Q: The target is a WYL domain-containing protein from Cyanophyceae.

Target sequence: MQEAAITEINQPWAKDLARVAVTFKLYGRLAFGYTVKPDDDFVGELEGESRQVIRKIFNTFWFLRDLARYWEQCEVIEPKSVRDRALEKITQLAQRYHLDLQ

Starting minibinder: SRRRRRRLLESFEEAIRELREMIKRLKRKGLYDMVKFYRSFEVQYEEFARELEAGDEDVDDEDIEEMIDIIKQLLRIGKKALRRS

Structure prediction before any mutation:
């Protein structure tokens, strides 16, 4: 469940709601079949088996929860704050499986 | 801590109640595009609150704090809009 029902419309009242532009990469099938979303600022060309996307989001938790359905096919690149949150979740998962992140 | 988490959950539920009241005010003023937008957050966060009551443990305090902050921003925006209408 993405930040659903949120339109990309530049409503005057919506400018005060903080947004974060997140750069992330998709790999494999997610990259091949990617359809531009309303909040995408940039959708890169397919490079090998990856594609870069920049999307404006309101809520980091929901963004990452949606991405978590496909952790092995996605990478958050920036900003550092969002990337670090993704790494925290992945580290917690690794710890539950008793893995050393090498 | 467990006590800090309990206070945080109480704040989250209070924030959701305030959002519901704001939606009612916006609706009475006929600001229906804002109502639609605010409802999307309210529906999503009510569902999430139910998940928290059921003991969903994949959520940390920082995630809850972010959601509270988003609601507070929506309340500030709503109040500004009500003053101008």
């Amino acid at each position: 469940m993405q930040e659903a029902a949120i339109t990309e419309i530049n409503q005057p009242w919506a400018k005060d709601l903080a947004r974060v532009a997140v750069t992330f990469k998709l790999y494999g099938r997610l990259a091949f079949g990617y359809t531009v979303k309303p909040d995408d600022d940039f959708v890169g060309e397919l490079e090998g088996e990856s594609r870069q996307v920049i999307r404006k989001i309101f809520n980091t938790f929901w963004f990452l929860r949606d991405l978590a359905r496909y952790w092995e096919q996605c990478e958050v690149i920036e900003p550092k704050s969002v990337r670090d949150r993704a790494l925290e979740k992945i580290t917690q998962l690794a710890q539950r499986y008793h893995l050393d992140l090498q | 801590s467990r006590r800090r988490r309990r206070r945080l959950l109480e704040s989250f539920e209070e924030a959701i109640r305030e959002l519901r009241e704001m939606i009612k005010r916006l609706k009475r003023k006929g600001l229906y595009d804002m109502v639609k937008f605010y409802r999307s957050f309210e529906v999503q966060y009510e569902e999430f609150a139910r998940e928290l009551e059921a003991g969903d443990e994949d959520v940390d305090d920082e995630d809850i704090e972010e959601m509270i902050d988003i609601i507070k921003q929506l309340l500030r925006i709503g109040k500004k809009a009500l003053r101008r209408s």

Every structure and effect discussed here comes from computational prediction, not measurement.

The first mutant has leucine in place of both Tyr38 and Asp63. Binder Tyr38 grazes target Trp13, while Asp63 lies against target Phe61 and forms salt bridges with Arg85 and Lys89. Does this impair binding?

A: Yes, predicted binding is severely impaired, and no reliable pose emerges. Leucine cannot pair with those positive charges, a plausible cause, though either mutation could contribute. The starting design remains the template, the best so far.

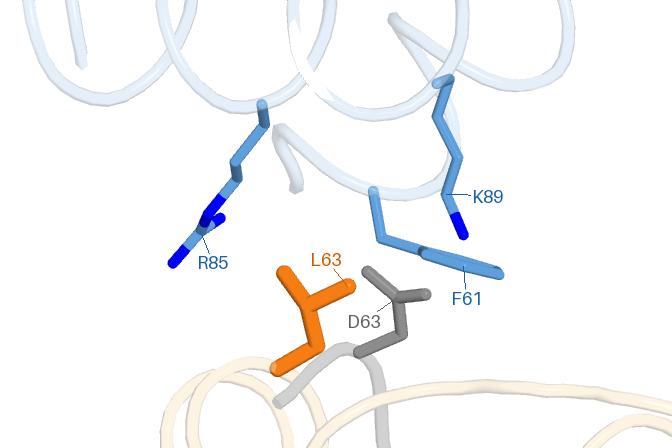
Leucine in place of Asp63 near Phe61, Arg85 and Lys89, with the old side chain gray, the new one orange and target residues blue. Here and below, any dashes link polar atoms that lie close in one sampled model; the text counts only contacts that most of the models share.

Q: Binder Phe48, in helix 2, rests on target Phe61 and Trp62. Is tyrosine in its place worth pursuing?

A: No, it is predicted to bind worse. Tyrosine touches the same two rings, so the contacts don't explain the loss. Its extra hydroxyl may be hard to accommodate there.

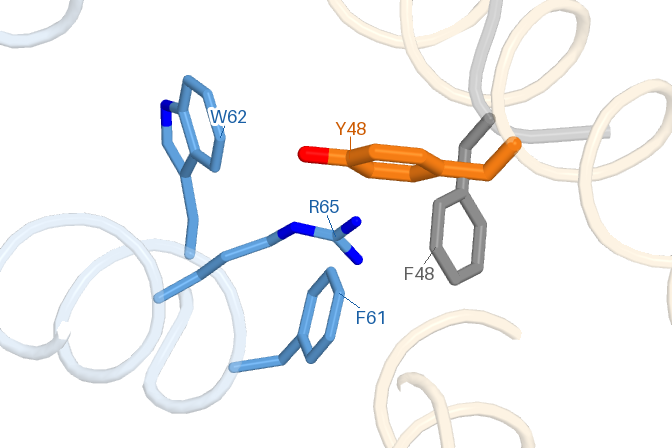
Tyrosine in place of Phe48, with target Phe61, Trp62 and Arg65.

Q: Rate alanine in place of Phe41, a helix 2 residue that only brushes target Leu17.

A: Most likely neutral for predicted binding, so the template stays. Alanine makes no lasting target contact, while binder Tyr38 settles on target Trp13 and binder Ile70 on target Phe58. The ring seems dispensable here.

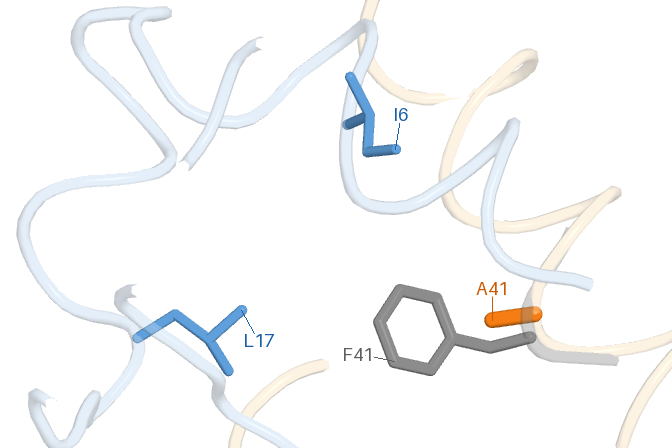
Alanine in place of Phe41, with target Ile6 and Leu17.

Q: Binder Asp33 lightly touches target Gln11 and Trp13, and Tyr38 skims that same tryptophan. Do phenylalanine in place of Asp33 and tryptophan in place of Tyr38 give better affinity than the template has?

A: No, predicted affinity is poorer. The new rings meet Gln11 and Trp13 respectively, but binder Ile77 loses its hold on Trp13. The added bulk may displace useful packing.

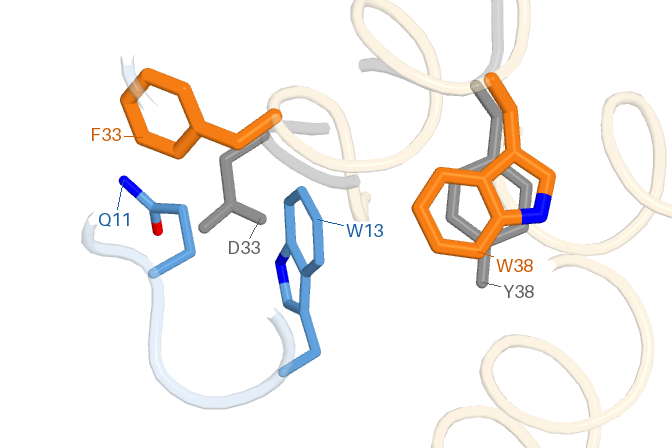
Phenylalanine in place of Asp33 and tryptophan in place of Tyr38, with target Gln11 and Trp13.

Q: In helix 3, Glu66 lies against target Asn59 and Thr60, hydrogen bonding to Thr60 and to the backbone of Thr60 and Phe61. Predict the outcome of glutamine in its place, together with leucine in place of Asp63, the partner of target Arg85 and Lys89.

A: Complex formation is predicted to be strongly disfavoured, with no dependable pose. Both mutants carrying Leu63 fare this way, which casts suspicion on it, but neither isolates it.

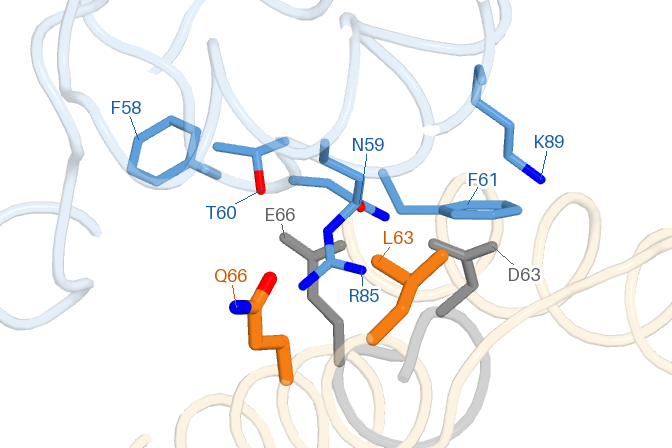
Glutamine in place of Glu66 and leucine in place of Asp63, with target Phe58 to Phe61, Arg85 and Lys89.

Q: Say we engineered phenylalanine in place of Gln73, which touches target Leu17 and hydrogen bonds to the backbone of Ala18. Gain, loss, or no real change?

A: A large predicted loss, with the binder's placement left uncertain. Phenylalanine cannot make that hydrogen bond, and its ring may crowd the target loop.

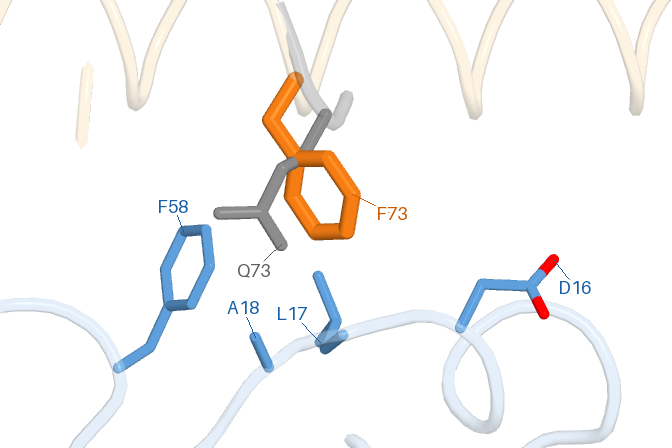
Phenylalanine in place of Gln73, with target Asp16, Leu17, Ala18 and Phe58.

Q: Binder Phe37 sits on target Trp13 and Leu17. Asp60, in a binder loop, pairs with target Arg85 and Lys89 but lies near the like-charged Glu88. Do methionine in place of Phe37 and phenylalanine in place of Asp60 impair binding?

A: No, predicted binding is left about intact, and the template is unchanged. Met37 touches target Ile9 and Trp13, and Phe60 meets target Glu88, Lys89 and Gln92. Binder Glu62 also lets go of Arg85. New packing and relief of repulsion may offset the lost salt bridges.

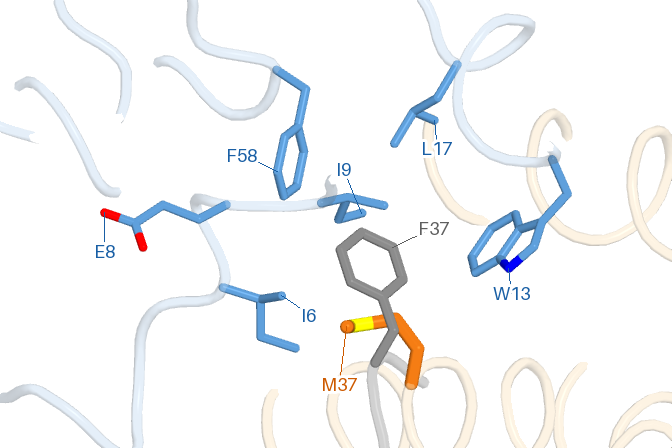
Methionine in place of Phe37, with target Ile6, Glu8, Ile9, Trp13, Leu17 and Phe58.

Q: Is valine in place of Phe48, against target Phe61 and Trp62, worth pursuing?

A: Yes, it is predicted to bind better, and it becomes the template. Valine keeps both contacts and binder Phe41 reaches target Phe58, although binder Tyr45 loses its hydrogen bond to target Asn59 and Met67 eases off Phe61. Given the tyrosine result, a compact hydrophobic side chain probably lets the helix sit more comfortably.

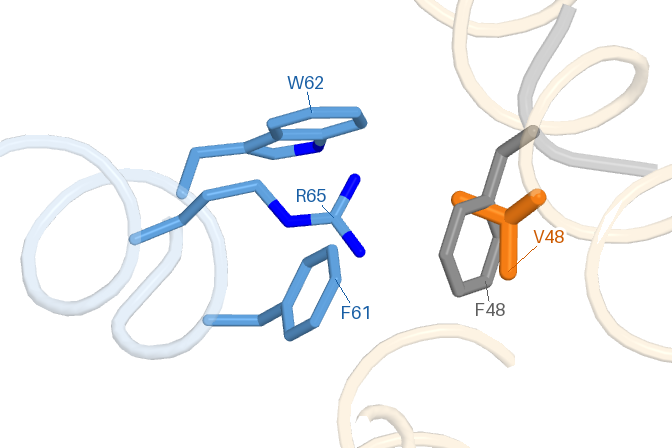
Valine in place of Phe48, with target Phe61, Trp62 and Arg65.

Q: Rate tryptophan in place of Glu62 together with serine in place of Ile70, both in helix 3. The glutamate forms a salt bridge with target Arg85, close to Glu88, and the isoleucine leans on target Asn59.

A: Most likely harmful to predicted binding. The tryptophan touches Arg85 without pairing charges, while the serine meets target Phe58 and hydrogen bonds to Asn59. Binder Lys36 also loses a salt bridge to target Glu8. Lost charge pairing could be responsible, but this mutant cannot separate the two mutations.

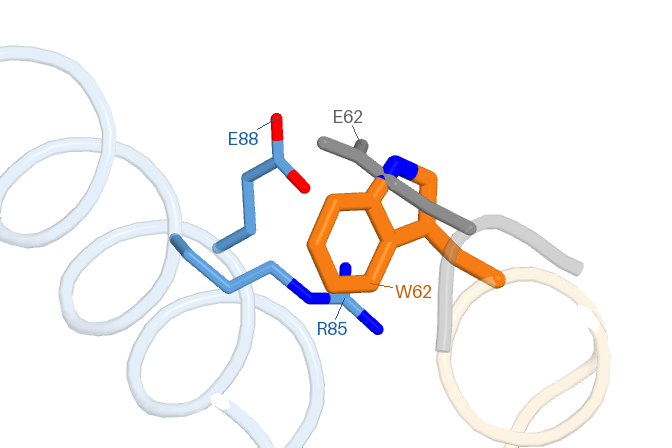
Tryptophan in place of Glu62, with target Arg85 and Glu88.

Q: Binder Met67, in helix 3, now hardly reaches target Phe61. Does glutamine in its place give better affinity than the template has?

A: Yes, predicted affinity is better, and Gln67 joins Val48 in the template. It rests on Phe61 and hydrogen bonds to target Asn59. Glutamine has about methionine's reach but ends in an amide, which probably suits a spot with both an aromatic ring and a polar partner.

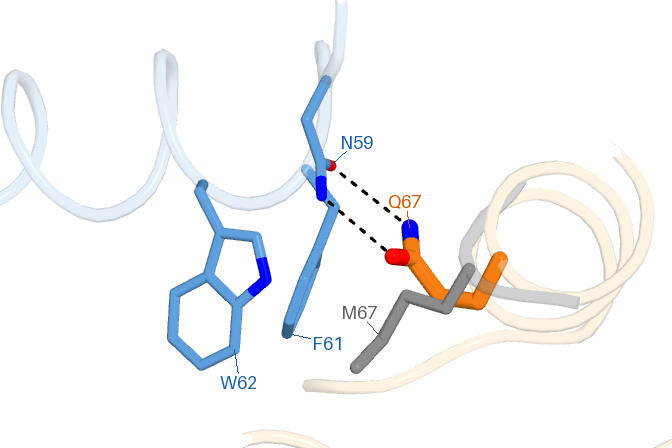
Glutamine in place of Met67, with target Asn59, Phe61 and Trp62.

Q: Predict the outcome of asparagine in place of Leu74, a helix 3 residue now in faint contact with target Leu17.

A: Complex formation is predicted to be disfavoured. Asparagine touches Leu17 and hydrogen bonds to the backbone of target Ala18, but the pose shifts. Binder Val48 leaves target Trp62, and binder Asp60 parts from target Arg85. The local bond apparently costs better contacts elsewhere.

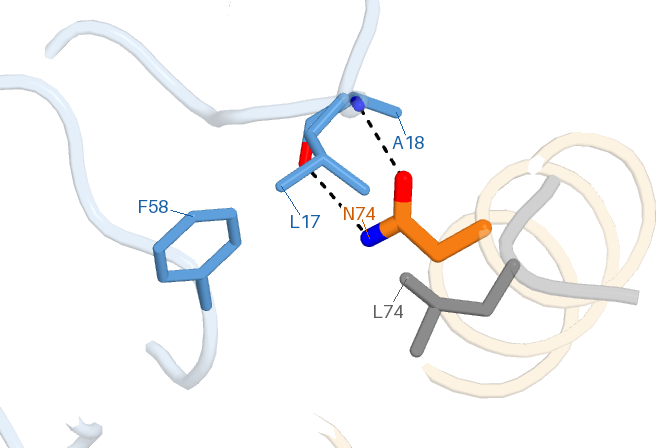
Asparagine in place of Leu74, with target Leu17, Ala18 and Phe58, and the old binder laid onto the new pose.

Q: Say we engineered lysine in place of Glu66, which hydrogen bonds to the target's loop at Thr60 and Phe61. Gain, loss, or no real change?

A: A large predicted loss. Those bonds disappear, and lysine brings a positive charge near target Arg85. A carboxylate can accept hydrogen bonds from backbone NH groups and lysine's amine cannot, so lost anchoring and repulsion probably both count.

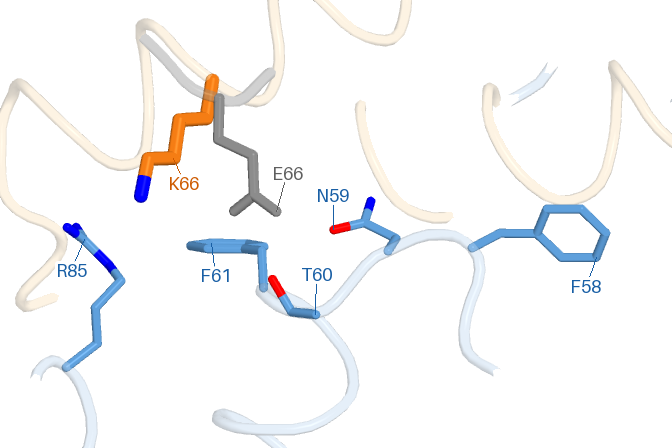
Lysine in place of Glu66, with target Phe58 to Phe61 and Arg85.

Q: Do tyrosine in place of Glu62 and aspartate in place of Glu66 impair binding? The first glutamate pairs with target Arg85, and the second grips the target's Thr60 loop.

A: Yes, predicted binding is impaired. Tyrosine lies against Arg85 with no salt bridge, and aspartate scarcely reaches Thr60 and Phe61. It keeps the charge but seems one carbon too short, though the tyrosine may share the blame.

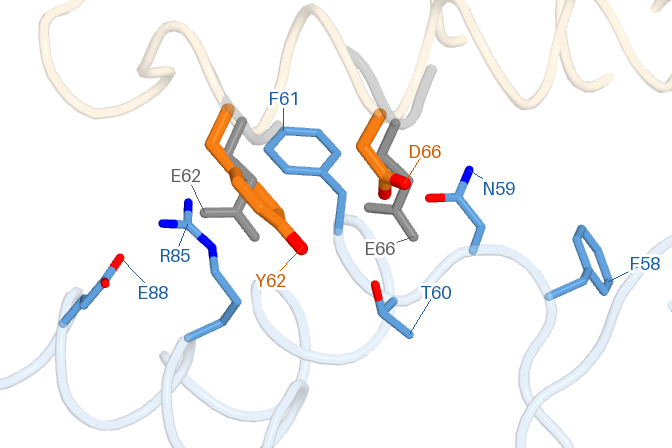
Aspartate in place of Glu66 and tyrosine in place of Glu62, with target Phe58 to Phe61, Arg85 and Glu88.

Q: Is aspartate in place of Glu62 alone, at that salt bridge to target Arg85, worth pursuing?

A: Not for binding, which is predicted to be essentially unchanged. Aspartate packs less against Arg85 but keeps the bridge, still near target Glu88. Charge seems to matter more than length here.

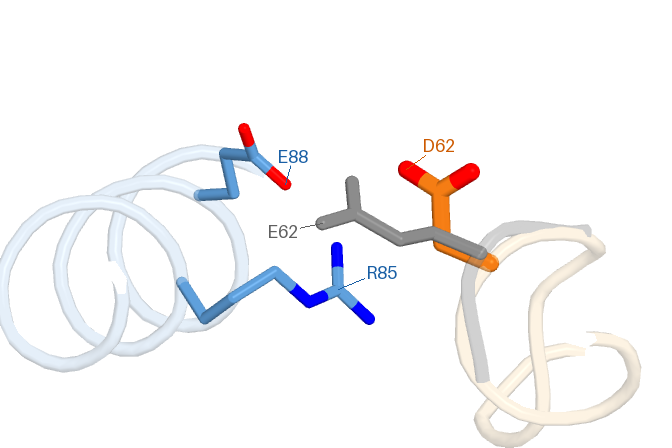
Aspartate in place of Glu62, with target Arg85 and Glu88.

Q: Rate tyrosine in place of Leu74, which just grazes target Leu17.

A: Most likely very harmful to predicted binding. Tyrosine presses on Leu17, but binder Glu66 loses its contact with target Asn59 and its bond to the Thr60 backbone, and binder Phe41 leaves target Phe58. As with asparagine, closer local contact comes with losses elsewhere, so leucine may help seat the helix.

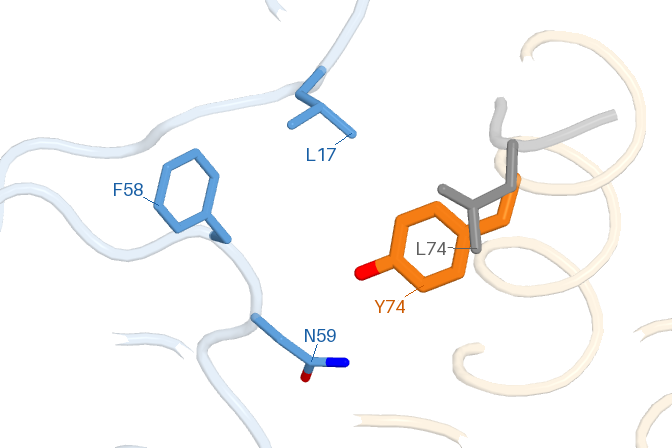
Tyrosine in place of Leu74, with target Leu17, Phe58 and Asn59.

Q: Binder Ile70 leans on target Asn59. Does serine in its place, on its own, give better affinity than the template has?

A: No, predicted affinity is about equal, so isoleucine stays. Serine touches target Phe58 and hydrogen bonds to Asn59, perhaps making up for its smaller size, while helix 2 trades several contacts. This points to tryptophan as the problem in their earlier pairing, though the template has since changed.

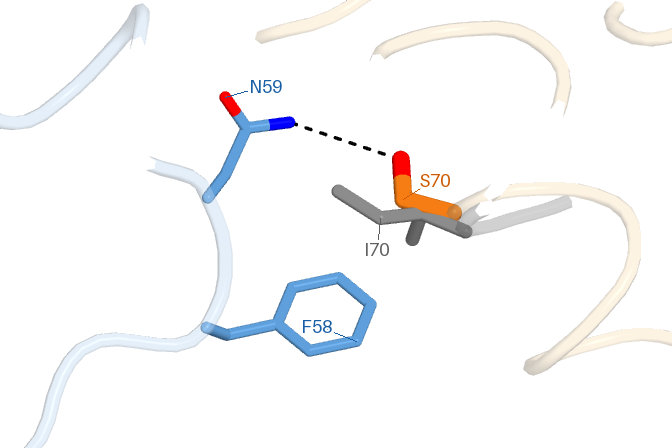
Serine in place of Ile70, with target Phe58 and Asn59.

Q: Predict the outcome of glutamine in place of Met34 with tryptophan in place of Phe37. Both old residues touch target Trp13, and Phe37 now also meets Ile9, Leu17 and Phe58.

A: Complex formation is predicted to be favoured, and both mutations enter the template. Gln34 stays on Trp13, while Trp37 covers target Trp13, Ala14 and Leu17. Binder Ile70 gains contact with target Phe58, and binder Asp33 loses a hydrogen bond to Trp13. The broader ring may fit this hydrophobic patch better, but neither mutation can be credited alone.

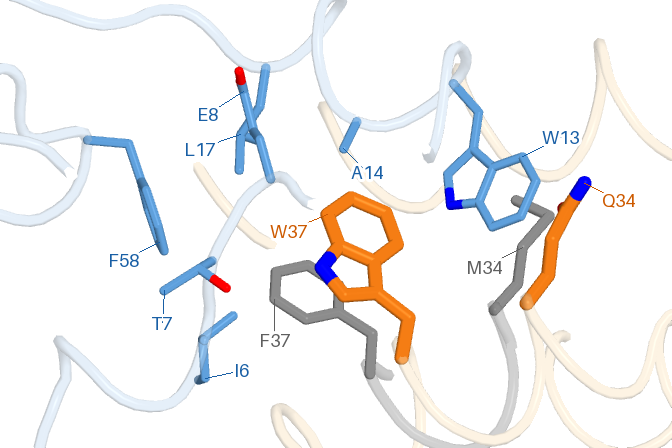
Tryptophan in place of Phe37 and glutamine in place of Met34, with target Ile6, Thr7, Glu8, Trp13, Ala14, Leu17 and Phe58.

Q: Say we engineered alanine in place of Asp33, which now rests against target Trp13. Gain, loss, or no real change?

A: No real predicted change, so the template keeps aspartate. Alanine touches Trp13 too, suggesting that the carboxylate adds little.

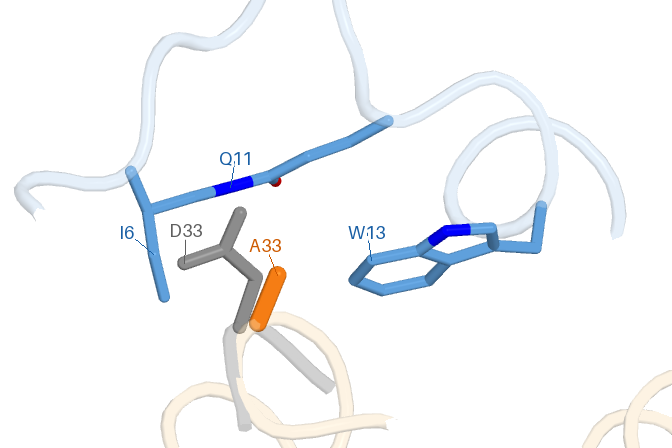
Alanine in place of Asp33, with target Ile6, Gln11 and Trp13.

Q: Which design comes out best overall?

A: The one carrying Gln34, Trp37, Val48 and Gln67. It is predicted to bind far better than the starting design, with a confidently modelled interface.

Its sequence: SRRRRRRLLESFEEAIRELREMIKRLKRKGLYDQVKWYRSFEVQYEEVARELEAGDEDVDDEDIEEQIDIIKQLLRIGKKALRRS

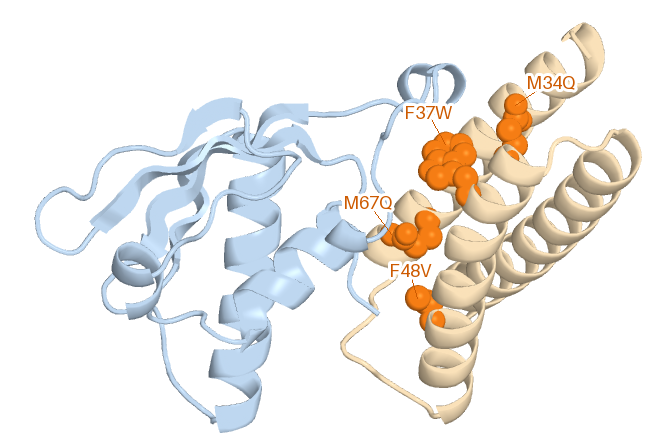
The whole final complex, with the target pale blue, the binder pale orange and side chains that differ from the start as orange spheres.

Q: What does this target want from a binder?

A: The predictions favour a polar grip on its loops. Binder Glu66 has the charge and reach to bond with target Thr60 and the Phe61 backbone, Gln67 offers an amide to target Asn59, and Gln73 does the same for the target's Ala18 backbone.

They also favour acidic residues facing target Arg85 and Lys89, notably binder Asp63 and either acid at position 62, although the case for Asp63 rests on double mutants. In the final model, binder Glu51 and Asp56 pair with target Arg65, and binder Lys80 with target Asp16, but these are untested.

Hydrophobic contacts need the appropriate size: compact valine at binder position 48 against target Trp62, and Trp37, introduced with Gln34, alongside Ile77 on the target's Trp13 and Leu17 patch. Binder positions 33, 41 and 70 tolerate smaller side chains in the templates tried.

The predictions argue against reversing the charge at binder position 66, replacing Leu74 with asparagine or tyrosine, and putting aromatic rings at 48 or 73. A new contact appears to help only if the rest of the interface stays well seated.